Interviewer: The target is a DUF721 domain-containing protein from a Candidatus Saccharibacteria bacterium: MTNSIADLLPKERFEEPSEVRIIKDFIWKNYQQTAKVSVHTTQIIIQVPSSALAGALRVHLHNLQQLCQTNKRLILRIGS

The starting binder is a nanobody, numbered sequentially along its chain: EVQLVESGGGLVQAGGSLRLSCVASGITLGGFGMAWYRQPPGNERDWVATIFDEILRYADSVKGRFTVSRDNAKNTLYLQMNSLEPEDTATYYCWDLKHPIWGQGTLVTVSS

Computed backbone of the complex, before any changes:
């Protein structure tokens, strides 16, 4: 991935941090659900539509953290 | 019934190589994400590697020595372990991120 072109094409066109895209993709591919994901200084908030989905995701938070290459805490919240 | 069966473990000298296999039944391995964990004797289970889609991540202790791959036609996840050290001695488990069920694991013993 080059510094200029690759940064402009895939990530810049969506204007989402890569953590947001990875988490949304994970949730969509595994559960066919959408989530709101926001990145903050020390945490990433994952807002999901049901307690069932939150419970399912809880066992995967460490793997999601590793996929995102982040040391931020991943926080699950229920809500649309 | 969902089952994950690990195999390929054994006794190997330090510096040696092994390839572990994880065969799934009852589910199709694919883009759902899979992980490898290991449990050293008398210790907690440690994360080793995760694969999701084209994304591969490794624990620092195994980077450059271990490689995860999969064969979708055989519904199999692999862990290639090179340059093995005694600290790699553990029971190795695969883990399906969608169906979080543990199998029996496969024991790897690395002798000095």
């Amino acid at each position: 991935m080059t510094n200029s072109i690759a940064d402009l094409l895939p990530k810049e066109r969506f204007e989402e941090p890569s953590e947001v895209r990875i988490i949304k993709d994970f949730i969509w591919k595994n559960y066919q659900q959408t989530a709101k994901v926001s990145v903050h200084t020390t945490q990433i908030i994952i807002q999901v539509p049901s307690s069932a989905l939150a419970g399912a995701l809880r066992v995967h938070l460490h793997n999601l953290q590793q996929l995102c290459q982040t040391n931020k805490r991943l926080i699950l919240r229920i809500g649309s | 019934e969902v089952q994950l069966v690990e195999s390929g473990g054994g006794l190997v000298q330090a510096g040696g190589s092994l390839r572990l296999s994880c065969v799934a039944s009852g589910i199709t391995l694919g883009g759902f994400g899979m992980a490898w964990y290991r449990q050293p004797p008398g210790n907690e289970r440690d994360w080793v590697a995760t694969i999701f889609d084209e994304i591969l991540r490794y624990a620092d202790s195994v980077k450059g020595r271990f490689t995860v791959s999969r064969d979708n036609a055989k519904n199999t996840l692999y862990l290639q372990m090179n340059s093995l050290e005694p600290e790699d001695t553990a029971t190795y488990y695969c883990w399906d991120l969608k169906h979080p069920i543990w199998g029996q694991g496969t024991l790897v013993t690395v002798s000095s």

How does it sit?

Designer: It has no reliably predicted placement. All structures and outcomes here are computed, and none is measured. Each mutant is compared with the template, the best design so far.

Interviewer: What does D53N+L97P do to affinity?

Designer: It lowers predicted affinity. CDR2 loses a charge and CDR3 gains a rigid proline, but neither design docks convincingly, so contacts offer no explanation.

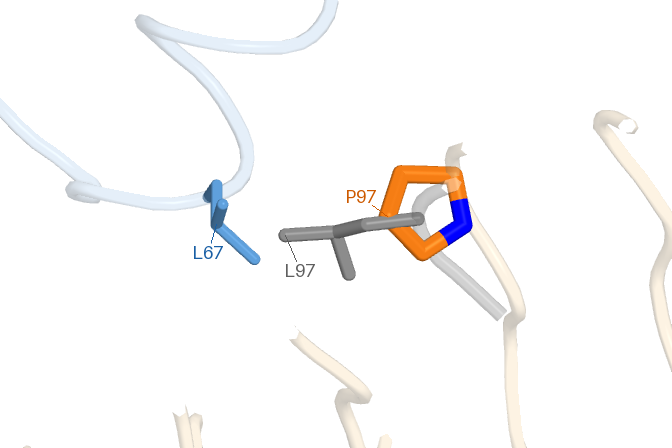
L97P near target L67, the old binder overlaid on the new pose, with old side chains gray, new ones orange and target residues blue. Only one of the repeated predictions is pictured each time, with dashes for its possible hydrogen bonds; the discussion ignores those that don't recur across predictions.

Interviewer: Is binding lost with L97M+K98R?

Designer: No, predicted binding improves, and this becomes the template. CDR3 now has a defined position: M97 rests against target F26, H60 and N63, while R98 grazes target N30. Flexible methionine may fit that surface better, though either mutation could be responsible.

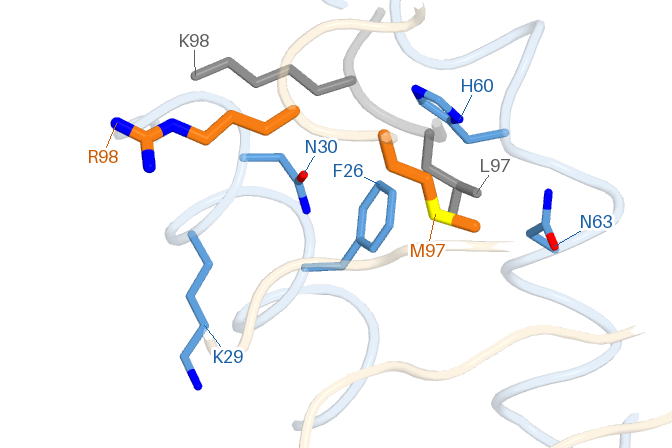
L97M+K98R with target F26, N30, H60 and N63.

Interviewer: Does G31D+F52L+P100F bring stronger binding?

Designer: No, predicted binding weakens sharply and the placement becomes uncertain. In the template, CDR1's G31 skims target K29, P100 makes no lasting contact, and F52 lies against target D25, F26, K29 and L67. The three effects can't be separated.

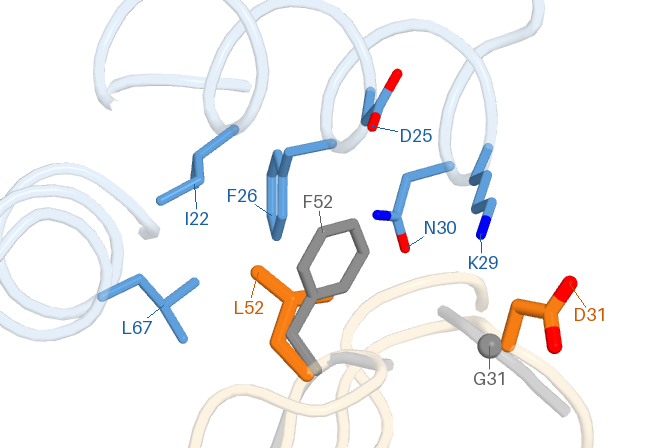
F52L and G31D overlaid on the earlier pose, near target F26, K29 and L67.

Interviewer: What does G31D+D53S+P100F do?

Designer: It raises predicted affinity, giving a new template. D53 formed a salt bridge with target K29 but sat near the like-charged target D25. Now D31 supplies the bridge and S53 hydrogen-bonds to that lysine, plausibly easing repulsion. F100 reaches a largely hydrophobic patch of target Y31, A56, V59 and H60. The binder's W95 also meets target V59 and H60, and its G33 backbone bonds to target N30.

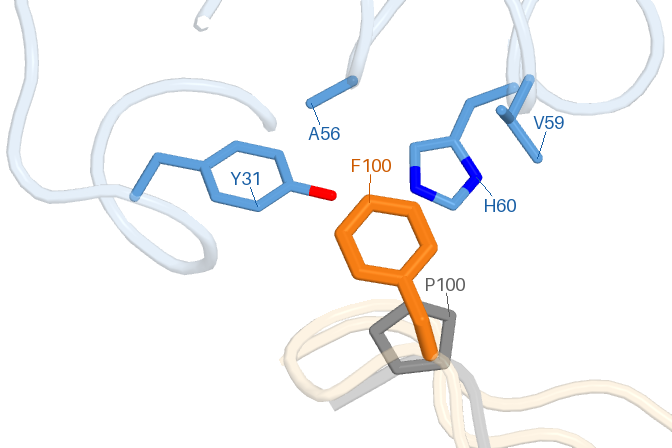
P100F with target Y31, A56, V59 and H60.

Interviewer: Is binding lost with A35T+S53Y+F100N?

Designer: Yes, predicted binding declines steeply. T35 gains a hydrogen bond to target N63 and Y53 keeps one to target K29, but small, polar N100 leaves the patch phenylalanine covered, a likely cost. Hydrogen bonds from binder G33, M97 and R98 also disappear.

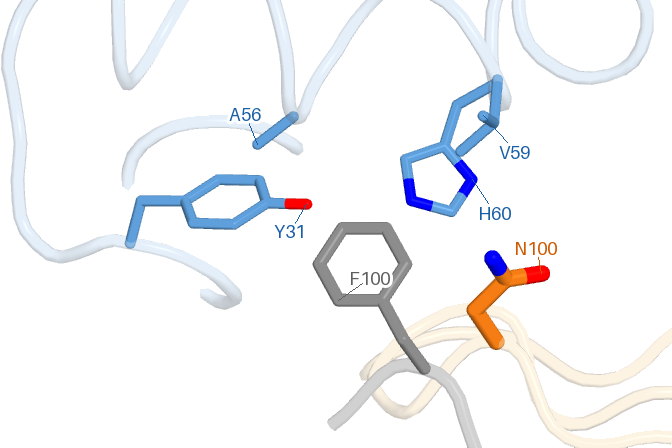
F100N with target Y31, A56, V59 and H60.

Interviewer: Does S53E+M97L+R98K strengthen binding?

Designer: No, modelled binding is far weaker, with no dependable pose. Glutamate restores negative charge near target D25, which may hurt. The other mutations undo the CDR3 pair, including an arginine that hydrogen-bonds to target Q32 and the backbone of target N30.

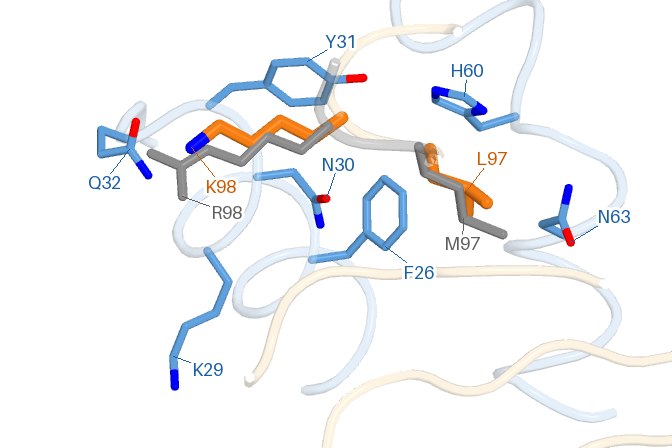
M97L+R98K with target F26, N30, Q32, H60 and N63.

Interviewer: What does F32M+F52I+R98S do to affinity?

Designer: It greatly lowers predicted affinity, and docking becomes unreliable. Binder F32 and R98 both lean on target N30, and serine is probably too short to replace arginine there. Isoleucine also reshapes the contact with target F26 and L67.

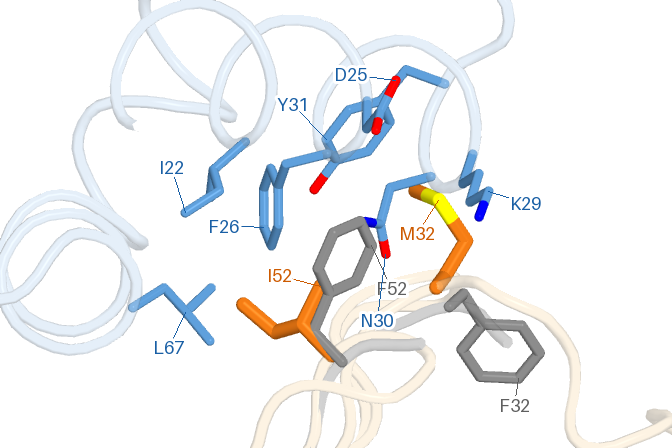
F52I and F32M overlaid on the earlier pose, near target F26, N30 and L67.

Interviewer: Is binding lost with F52I+F100L?

Designer: Yes, predicted binding falls heavily, leaving no settled pose. Both positions stay hydrophobic, so shape may matter: isoleucine branches close to the backbone, and leucine lacks the flat ring that lay against target Y31 and H60.

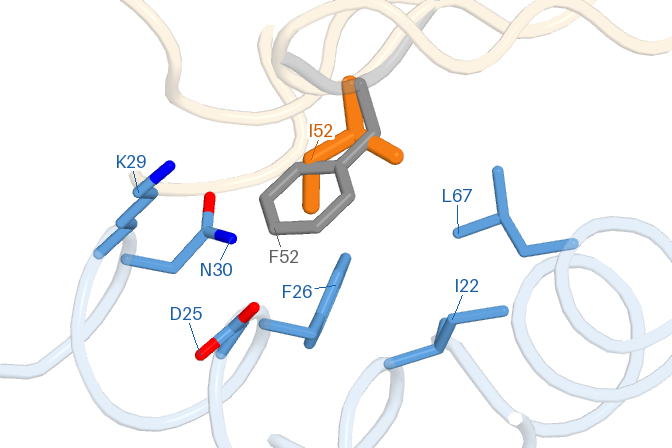
F52I overlaid on the earlier pose, near target D25, F26, K29 and L67.

Interviewer: Does G33H+R57L bring stronger binding?

Designer: No, predicted binding is much weaker and the pose unresolved. Histidine may crowd the spot where G33's backbone bonds to target N30. In CDR2, R57 hydrogen-bonds to target Q69 and the backbone of target Q66 and L67, which leucine's side chain cannot do.

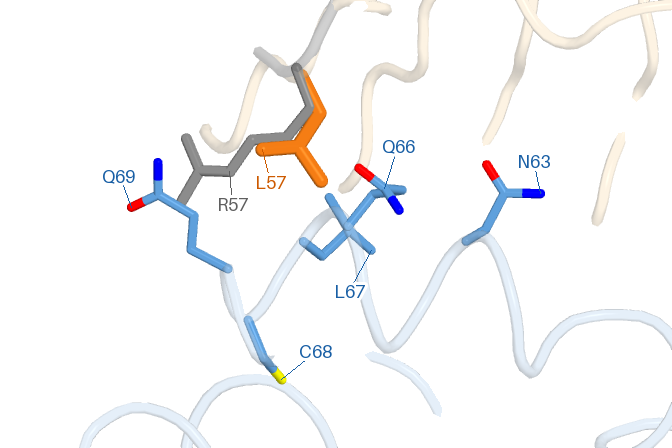
R57L overlaid on the earlier pose, near target Q66, L67 and Q69.

Interviewer: What does F32D+S53G do?

Designer: It cuts predicted affinity sharply, with no clear docking. Aspartate replaces the ring resting on target N30, and glycine removes the hydroxyl available to target K29. Either loss could matter.

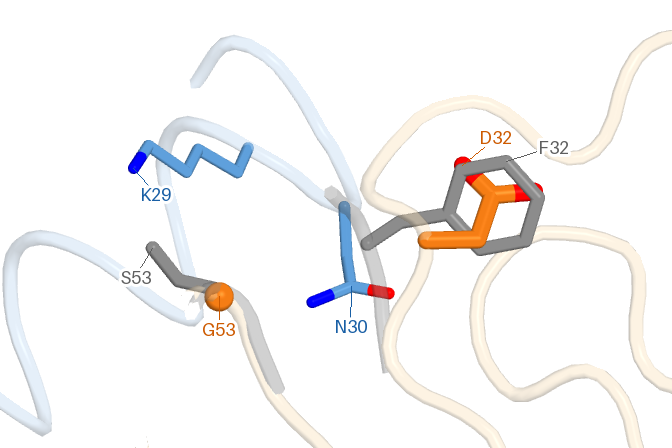
F32D+S53G overlaid on the earlier pose, near target K29 and N30.

Interviewer: Is binding lost with R57N+R98H+F100H?

Designer: Yes, computed binding drops a long way, and no trustworthy pose remains. The shorter replacements probably can't match the arginines' reach to target Q69 and Q32, while histidine brings polarity to F100's hydrophobic patch.

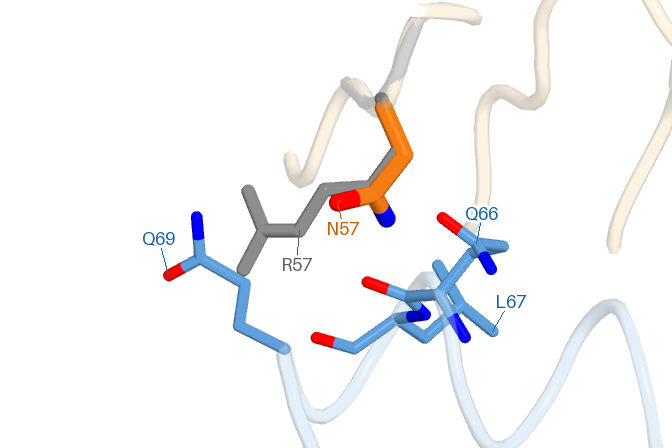
R57N overlaid on the earlier pose, near target Q66, L67 and Q69.

Interviewer: Does F32E+R98E strengthen binding?

Designer: No, predicted binding weakens greatly and the placement is uncertain. Two acids replace residues touching target N30. They may repel each other, and glutamate cannot donate arginine's hydrogen bond to the target backbone.

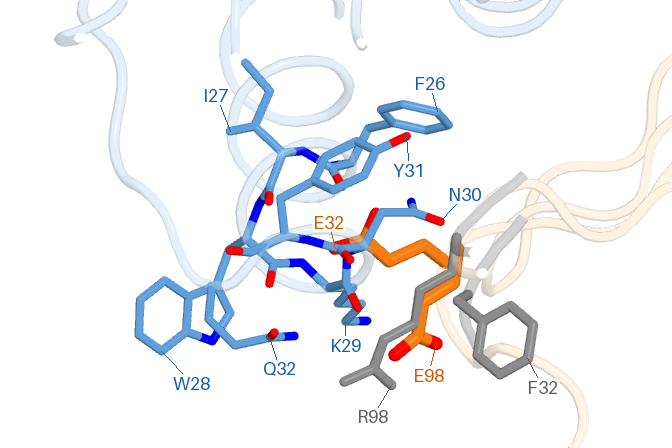
F32E+R98E overlaid on the earlier pose, near target K29, N30 and Q32.

Interviewer: What does F52Y+S53K+R98K do to affinity?

Designer: It lowers predicted affinity substantially, leaving no firm pose. Tyrosine adds a hydroxyl at a largely hydrophobic contact, K53 puts positive charge beside target K29, and R98's bonding group is gone. Any could contribute.

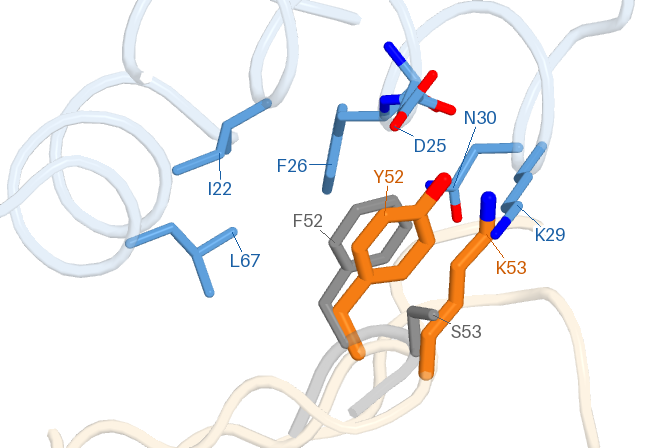
F52Y+S53K overlaid on the earlier pose, near target D25, F26, K29 and L67.

Interviewer: Is binding lost with S53Q+M97N?

Designer: Yes, modelled binding declines severely, without a credible pose. Asparagine is shorter and more polar than methionine, so it probably covers target F26 and H60 poorly. Glutamine may also miss serine's bond to target K29.

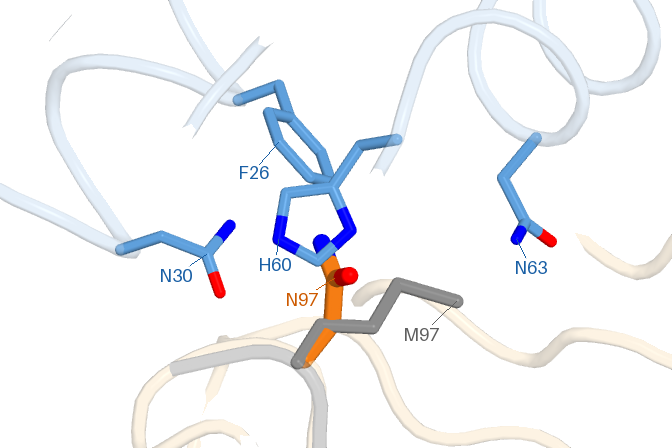
M97N overlaid on the earlier pose, near target F26, H60 and N63.

Interviewer: Does D31Y+R98K bring stronger binding?

Designer: No, predicted binding weakens, though the binder stays docked. Its new tyrosine touches target K29 without the salt bridge, and K98 touches target N30 without the hydrogen bonds to N30 and Q32. Touch alone seems a poor substitute for those polar links.

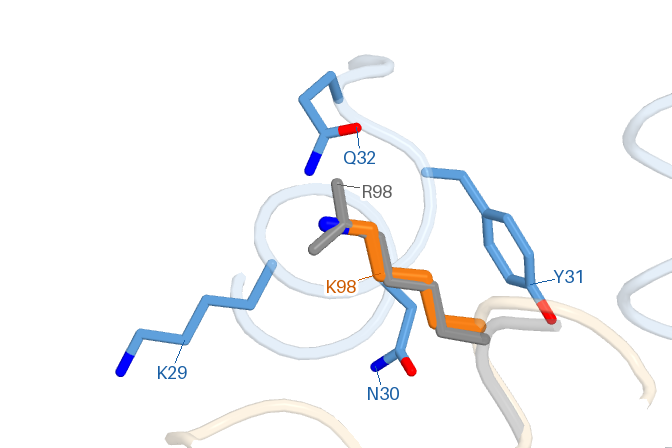
R98K with target K29, N30, Y31 and Q32.

Interviewer: What does F52L+I55L+L56I do?

Designer: It raises predicted affinity greatly, and this becomes the template. L52 keeps target F26, K29 and L67 but leaves D25. L55 meets target I22 and L67 as isoleucine did, and position 56 still has no stable contact. Binder R57 loses its bond to target Q66's backbone. These contacts don't explain so large a gain, although a better hydrophobic fit is possible. F52L also appeared in a much weaker mutant, so its surroundings seem to matter.

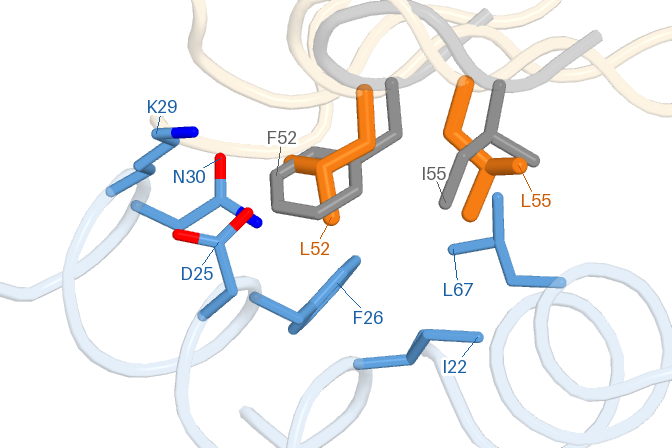
F52L and I55L with target I22, D25, F26, K29 and L67.

Interviewer: Is binding lost with G33L+L52D+L55F?

Designer: Yes, predicted binding plunges and docking turns unreliable. Aspartate brings charge against target F26 and L67, near acidic D25. The larger residues at 33 and 55 may crowd target N30 and I22, respectively.

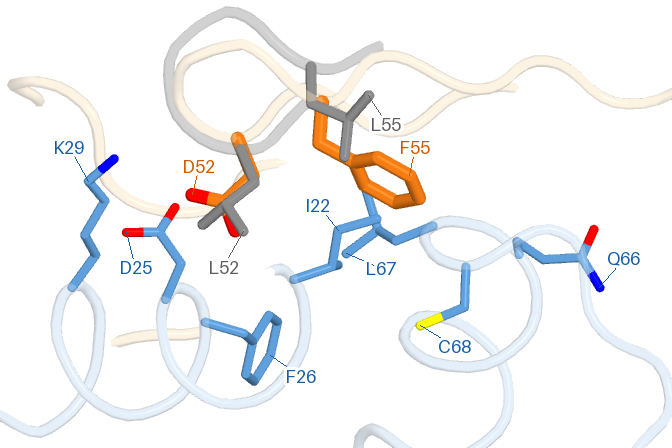
L52D and L55F overlaid on the earlier pose, near target I22, D25, F26 and L67.

Interviewer: Does F32L+L52H strengthen binding?

Designer: No, predicted binding is far weaker, although a pose survives. H52 keeps leucine's contacts and adds hydrogen bonds to target D25 and the F26 backbone, but L32 only brushes target K29 and N30. Binder T50 gains contact with target N63, and R57 bonds to target Q66's backbone while losing its bond to Q69. Binder L55 leaves target L67, and F100 leaves target Y31. The new bonds apparently don't repay the looser packing.

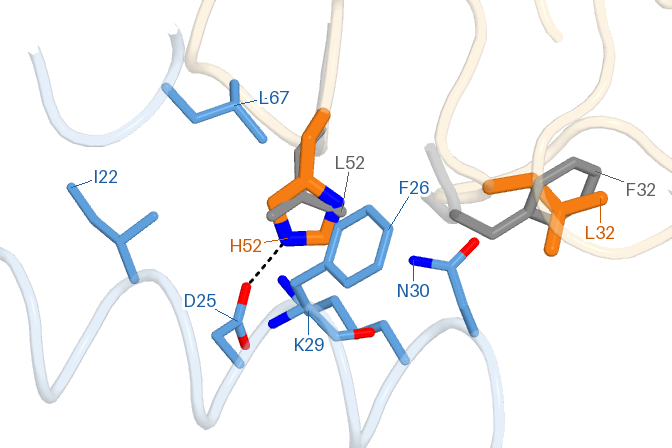
F32L+L52H with target D25, F26, K29, N30 and L67.

Interviewer: Which design is best overall?

Designer: The one carrying G31D+F52L+D53S+I55L+L56I+L97M+K98R+P100F. Its predicted binding far exceeds the start's, and its interface is modelled with confidence: EVQLVESGGGLVQAGGSLRLSCVASGITLGDFGMAWYRQPPGNERDWVATILSELIRYADSVKGRFTVSRDNAKNTLYLQMNSLEPEDTATYYCWDMRHFIWGQGTLVTVSS

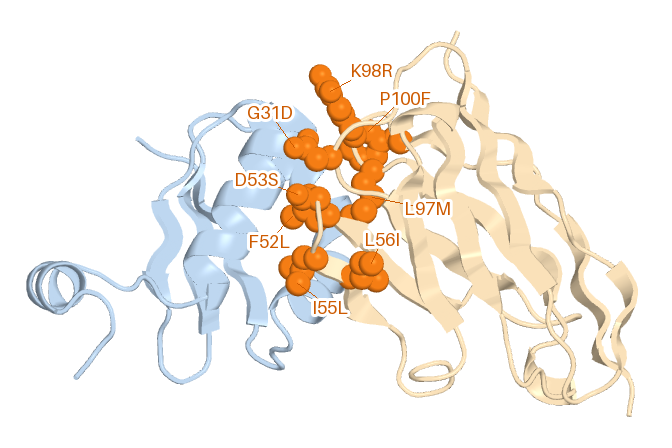
The final complex, target pale blue and binder pale orange, with side chains that differ from the start as orange spheres.

Interviewer: What does this target want from a binder?

Designer: The predictions favor hydrophobic cover over its helices: leucines at binder 52 and 55 against target I22, F26 and L67, methionine at 97 against target F26 and H60, and phenylalanine at 100 on target Y31, A56, V59 and H60, with binder W95 alongside.

Around that core, they favor aspartate at 31 and serine at 53 beside target K29, phenylalanine at 32 and glycine at 33 against target N30, and arginines at 57 and 98 for bonds to the target backbone. Binder Y37, W47 and T50, never varied, hydrogen-bond to target N63.

They disfavor charge at 53, polar residues at 52, 97 or 100, bulk at 33, and replacing F32 or either arginine. Every mutation came with others, so these preferences remain inferences.